User: How does a small helical binder grip a site where exposed strands mix greasy side chains with charged groups and backbone that needs hydrogen-bond partners? The target is a DUF1840 domain-containing protein from Comamonadaceae.

Target: MLYRFKSRAAPDFVMLEVHARQLLDIVGKPAAPQGIITVEQIPAAIAALEAALARENTKPAAHNHDEHAVEGHDTDAEKQHVGLHQRAAPLLHMLKDSQAESKDVTWGT

Starting 79-residue minibinder: PSRRELEELRELFLAVLENPGFYPLFEFEEYISYFPEYAGKFAELIRYAEEMVRRGLSEEERERARAYFERLERELLAQ

In silico complex, binder last:
């Protein structure tokens, strides 16, 4: 199923339910069929998404550090943020634009 | 696919044509993967979407892509 995110500050975008559920969980919202991130909640939502992206960047490197291993073939740990970053980018952009314009972000299915 | 599923596929396809980028393409291709029995019928839609993101499509090419989707949609709804 598709979630549609809306803001008066940005064009709508659509996202598959599985990805929308992941992102709404990160921002601390229930993945209900409809909902809102109010202007007052936007700074925390942005911080949560950025923190999740930062965790993806550092997590695998900390567990698989090998100072004596073969050079040049690090794990994908340093690039794993690409997957979540790609999925989060449209919502993060909408939240930042909405913060700048003081507009709520809403979604529906 | 059901009528609702075709409507959702239409939204995703048009999103690629109107605002091309990796994210709309990724969502479109993932949704299509839920219908593997239609892979042959959706192959040309995928080619349109990938070409739009890779090089862009002229307005004439976008009109052909939309018309192609409309014909496919009618064909599938008639089944």
């Amino acid at each position: 199923m598709l979630y549609r995110f809306k803001s008066r500050a940005a064009p709508d975008f659509v996202m598959l339910e599985v990805h929308a559920r992941q992102l709404l969980d990160i921002v601390g919202k229930p993945a209900a069929p409809q909902g809102i991130i109010t202007v007052e909640q936007i700074p925390a939502a942005i911080a949560a998404l950025e923190a999740a992206l930062a965790r993806e960047n550092t997590k695998p490197a900390a567990h698989n550090h090998d100072e004596h291993a073969v050079e040049g073939h690090d794990t994908d740990a340093e690039k794993q943020h690409v997957g979540l970053h790609q999925r989060a980018a449209p919502l993060l952009h909408m939240l930042k634009d909405s913060q700048a314009e003081s507009k709520d972000v809403t979604w529906g299915t | 696919p059901s009528r609702r599923e075709l409507e959702e596929l239409r939204e995703l396809f048009l999103a690629v044509l109107e605002n091309p980028g990796f994210y709309p393409l990724f969502e479109f291709e993932e949704y299509i993967s839920y219908f593997p029995e239609y892979a042959g019928k959706f192959a040309e839609l995928i080619r349109y979407a990938e070409e739009m993101v890779r090089r862009g499509l002229s307005e004439e090419e976008r009109e052909r892509a939309r018309a192609y989707f409309e014909r496919l949609e009618r064909e599938l709804l008639a089944q």

Expert: It has to cover the nonpolar surface without stranding polar groups. At the start, binder helix 1 meets target M1, L2 and R4, while helix 2 lies against target M15, L16, H19 and the helix bearing Q86 and P90. All structures and binding changes here are computed, not measured. Each round is compared with the incumbent, the best design so far.

User: What is the expected effect of E8D+E27Y?

Expert: It is expected to diminish binding greatly. In the incumbent, E8 in helix 1 rests against target M1 and L2, while E27 in helix 2 touches target M15 and L16 and hydrogen-bonds to H19. Tyrosine may be too bulky there, but the variant has no reliable pose, and neither mutation is isolated.

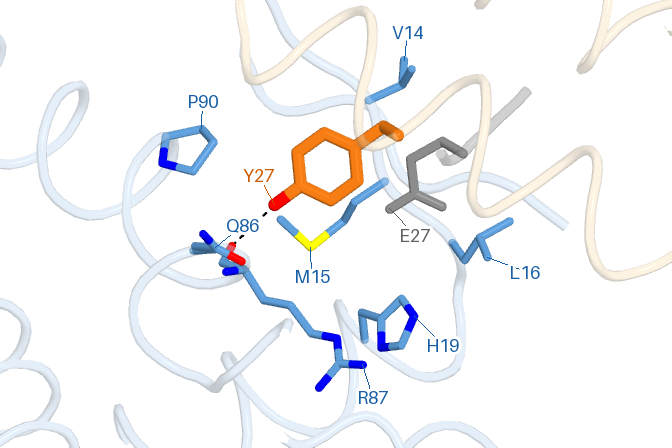
E27Y near target M15, L16 and H19, with the old side chain gray, the new one orange and target residues blue. Dashes in these pictures mark polar contacts in a single prediction; some don't hold up in repeat predictions, and the text doesn't count them.

User: Does L12F+Y31S bind more tightly or more loosely?

Expert: Far more loosely, by prediction. Binder L12 covers target L2, and Y31 covers target L16. No dependable pose emerges; enlarging one side chain and shrinking the other plausibly spoils the fit around these leucines.

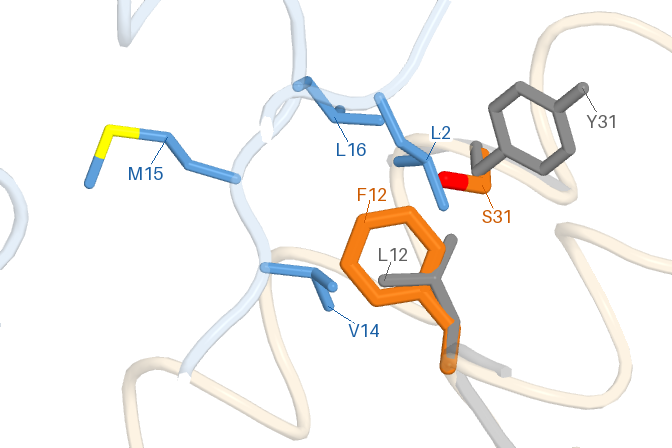
L12F+Y31S laid onto the earlier pose, beside target L2 and L16.

User: How would R4H+E11W change the interaction?

Expert: It is predicted to weaken it sharply. Binder R4 touches target M1, while E11 touches target L2 and forms a salt bridge with target R4. Tryptophan cannot supply that negative charge, a possible cause, though the new contacts are uncertain.

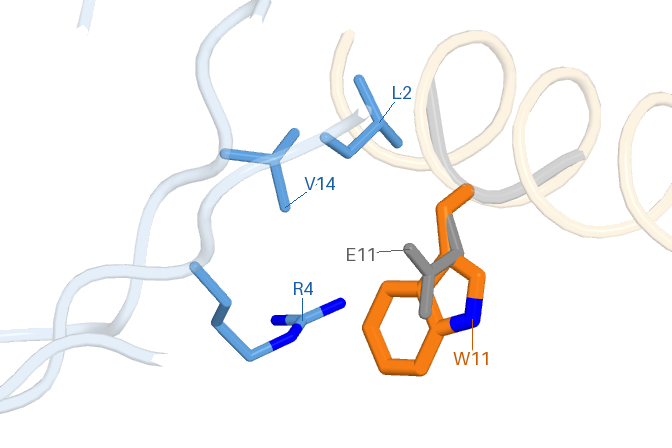
E11W laid onto the earlier pose, beside target L2, R4 and V14.

User: What verdict would you give E8W+F22Y?

Expert: Neutral; predicted binding is flat, and the starting design stays. W8 keeps the contacts with target M1 and L2, suggesting that they need no carboxylate. In helix 2, Y22 loses the contact F22 makes with target Q86.

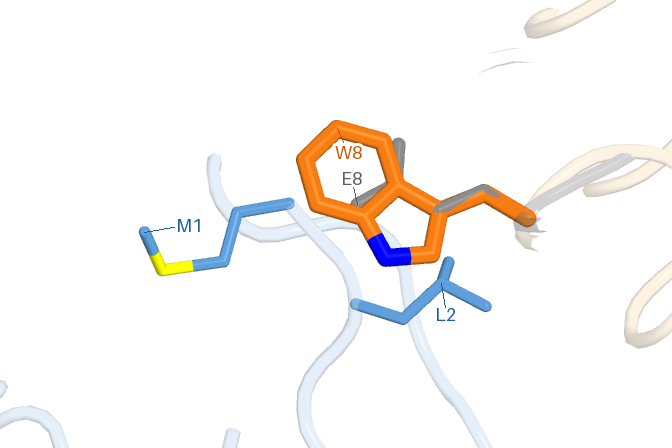
E8W beside target M1 and L2, with the old binder laid onto the new pose.

User: Would swapping the incumbent for E8I be an improvement?

Expert: No, a predicted setback. The packing against target M1 and L2 can no longer be placed confidently. Since tryptophan fits, size seems an unlikely cause; isoleucine's branching next to the backbone may suit this helix poorly.

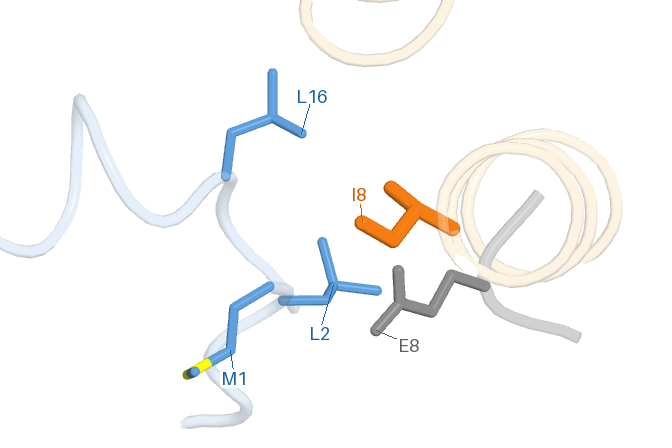
E8I beside target M1, L2 and L16.

User: Would F26R+Y31L be a gain or a loss?

Expert: A computed loss, with no trustworthy pose. In helix 2, F26 only grazes target R87, and Y31 lies against target L16. Arginine could repel R87, or leucine could cover L16 less well than a ring does.

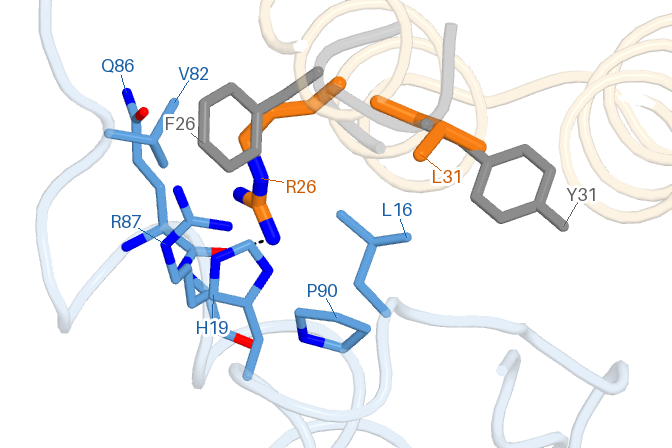
F26R+Y31L with target L16, H19, Q86 and R87.

User: What effect should F22P+Y23F have?

Expert: It is expected to enhance binding greatly, and it becomes the incumbent. P22 only brushes target Q86, where F22 makes fuller contact. Y23 lies on target Q86, A89 and P90, whereas F23 reaches target F13, M15, R87 and P90. Binder E27 also gains packing against target H19. Losing the hydroxyl may let the ring settle between strand and helix, and proline may steady the start of helix 2, but their contributions cannot be separated.

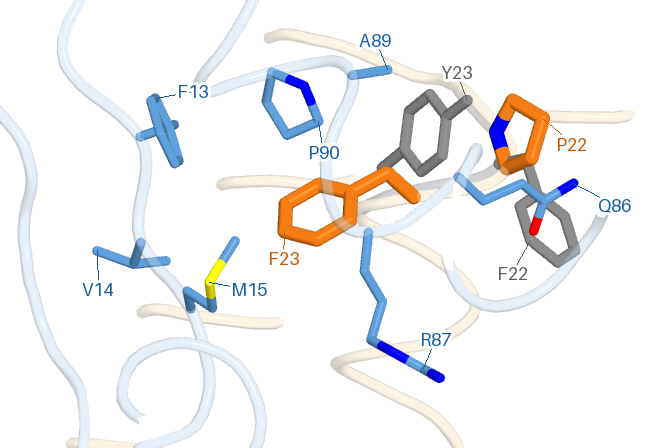
F22P+Y23F with target F13, M15, Q86, R87 and P90.

User: Is E8L+Y31I tighter or looser than that incumbent?

Expert: Much looser in the prediction, which leaves the pose unresolved. E8 and Y31 normally cover target M1, L2 and L16. Both replacements are greasy, so matching hydrophobicity apparently is not enough without the right shape.

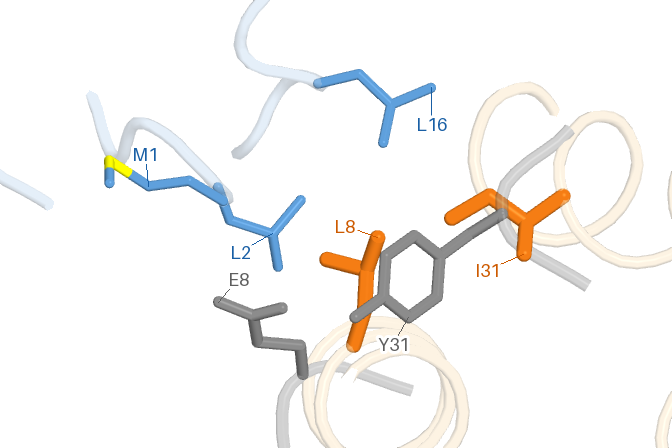
E8L+Y31I beside target M1, L2 and L16.

User: What would E8L+E11Q do to the interaction?

Expert: It would weaken it severely, as modelled. E8 meets target M1 and L2, while E11 touches target L2 and V14 and pairs with target R4. Glutamine keeps the size but drops the charge, which again hints at the salt bridge. However, the pose is uncertain and E8L may share the blame.

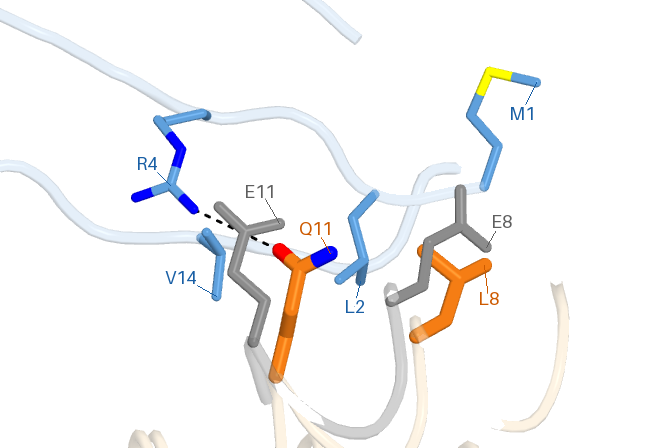
E8L+E11Q with target M1, L2, R4 and V14.

User: What is the verdict on F23H?

Expert: Neutral; computed binding holds level, and F23 stays. Histidine keeps target P90 but trades packing on F13, M15 and R87 for a hydrogen bond to the target V14 backbone. Binder E8 gains a bond to the target M1 backbone, and E27 shifts its packing from target L16 and H19 to M15. Polar gains may offset the lost burial.

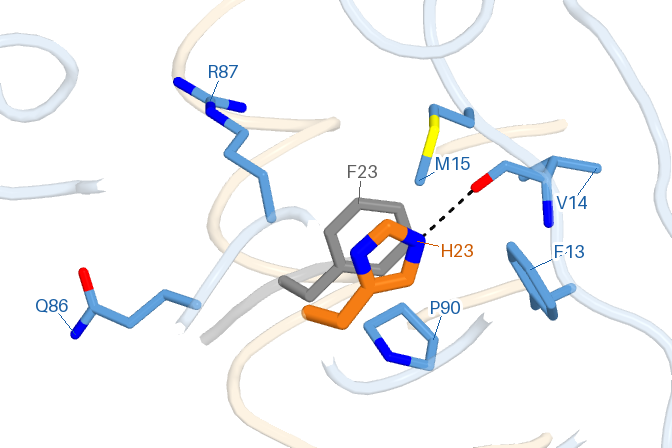
F23H among target F13, V14, M15 and P90.

User: Would E8D alone improve on the incumbent?

Expert: No, it is a lateral change in predicted binding and is not kept. D8 still touches target L2 and replaces packing on M1 with a hydrogen bond to its backbone. This casts suspicion on E27Y in the first round, although the background differs.

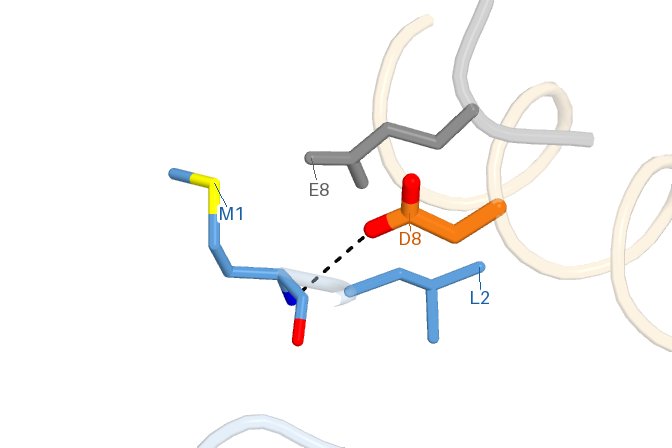
E8D beside target M1 and L2.

User: Is F23V+E27L a gain or a loss?

Expert: A large predicted loss, without a credible pose. F23 spans target F13, M15, R87 and P90, and E27 hydrogen-bonds to target H19 and the L16 backbone. Valine probably lacks the reach, and leucine's side chain can make neither bond.

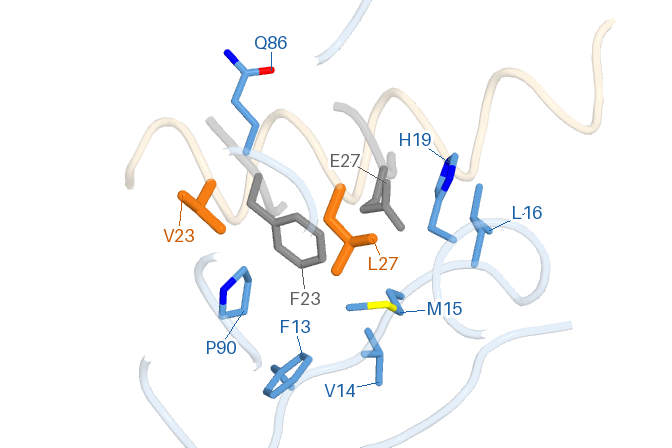
F23V+E27L with target F13, M15, L16, H19 and P90.

User: What is expected from A15Q+A78S?

Expert: Enhanced binding is expected, and both mutations are carried forward. In helix 1, A15 scarcely reaches target V14, whereas Q15 hydrogen-bonds to its backbone. Position 78, in helix 4, has no lasting target contact either way, so glutamine is the likelier contributor. Elsewhere, E27 shifts its packing from target L16 to M15, E11 leaves target L2, and F23 leaves target R87.

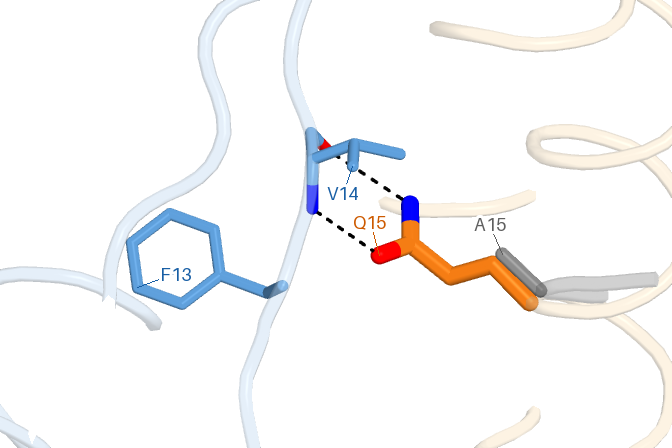
A15Q beside target F13 and V14.

User: Does Q15L+E30Y tighten or loosen binding?

Expert: It loosens predicted binding greatly. L15 loses the backbone bond and only skims target V14. In helix 2, Y30 keeps target L16 and adds packing on V18 and H19, but gives up the hydrogen bond from E30 to H19. Binder F23 trades target F13 for R87, while E11 and E27 regain target L2 and L16, respectively. More packing apparently cannot repay the lost bonds.

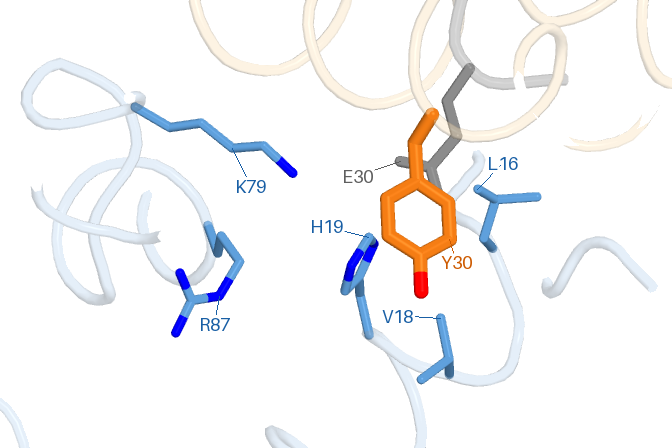
E30Y beside target L16, V18 and H19.

User: How would Q15T alter the interaction?

Expert: It is predicted to weaken it greatly. Threonine is polar but seemingly too short to reach the target V14 backbone, and it makes no steady contact. F23 again trades target F13 for R87. A new bond from E8 to the target L2 backbone and E27 packing on target L16 do not compensate. This single mutation supports a specific role for glutamine.

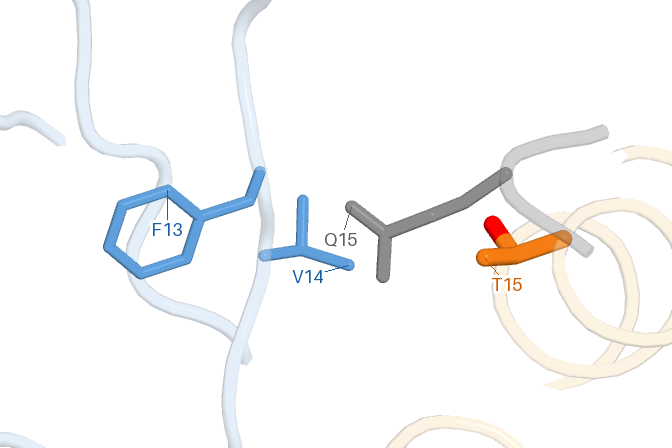
Q15T beside target F13 and V14.

User: How would you judge F26S?

Expert: Favourable; predicted binding goes up, making this the incumbent. Neither side chain at this helix 2 position holds a steady target contact, so direct contacts do not explain it. Binder F23 regains target R87, perhaps because removing a neighbouring ring gives it room.

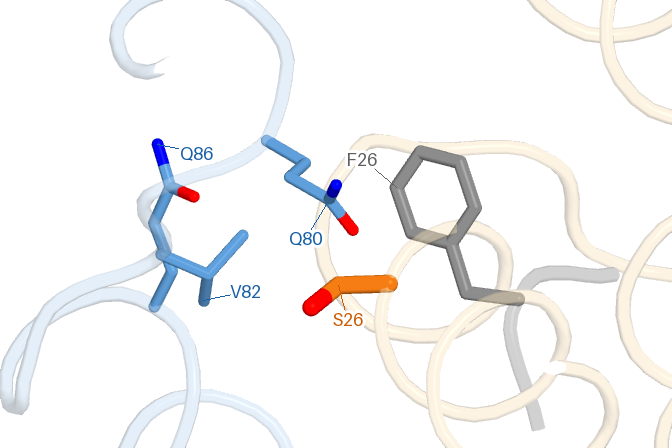
F26S with target Q80, V82 and Q86.

User: Would switching to E44R be an improvement?

Expert: No, predicted binding is about the same, and E44 stays. This helix 3 position engages the target with neither charge, which probably explains the indifference.

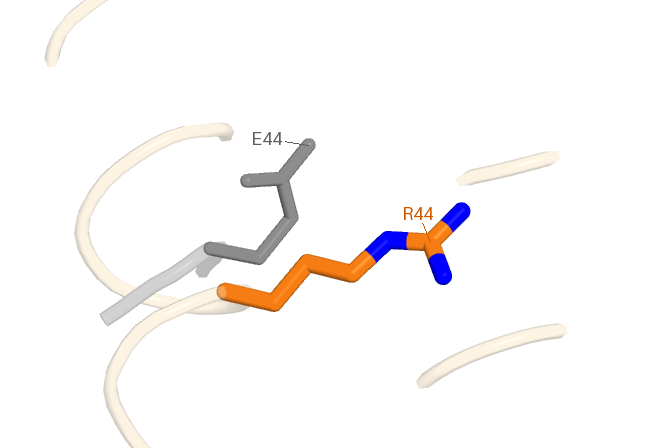
E44R, with no target residue close enough to draw.

User: Which design is best overall, and what does this target want?

Expert: The best carries A15Q+F22P+Y23F+F26S+A78S. It is predicted to bind far better than the start, with a confidently modelled interface.

Final sequence: PSRRELEELRELFLQVLENPGPFPLSEFEEYISYFPEYAGKFAELIRYAEEMVRRGLSEEERERARAYFERLERELLSQ

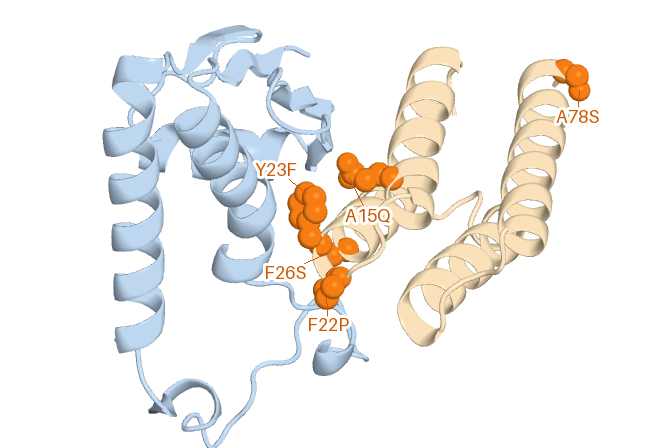
The final complex, with the target pale blue, the binder pale orange and side chains that differ from the start as orange spheres.

The predictions favor polar side chains with the reach and charge to meet specific partners: binder Q15 to the target V14 backbone, E27 to the target L16 backbone, E27 and E30 to target H19, and E11 to target R4. Around them, binder L12, Y31 and Y34 cover target M1, L2 and L16. Support for E11, L12, E27, E30 and Y31 comes only from paired mutations, and Y34 is untested.

They also favor a ring at binder position 23, phenylalanine or histidine, against target P90, alongside P22 and a small serine at 26. Position 8 accepts glutamate, aspartate and apparently tryptophan. They argue against isoleucine and possibly leucine there, against shortening Q15, and against trading the interface's hydrogen bonds or salt bridge for greasy bulk.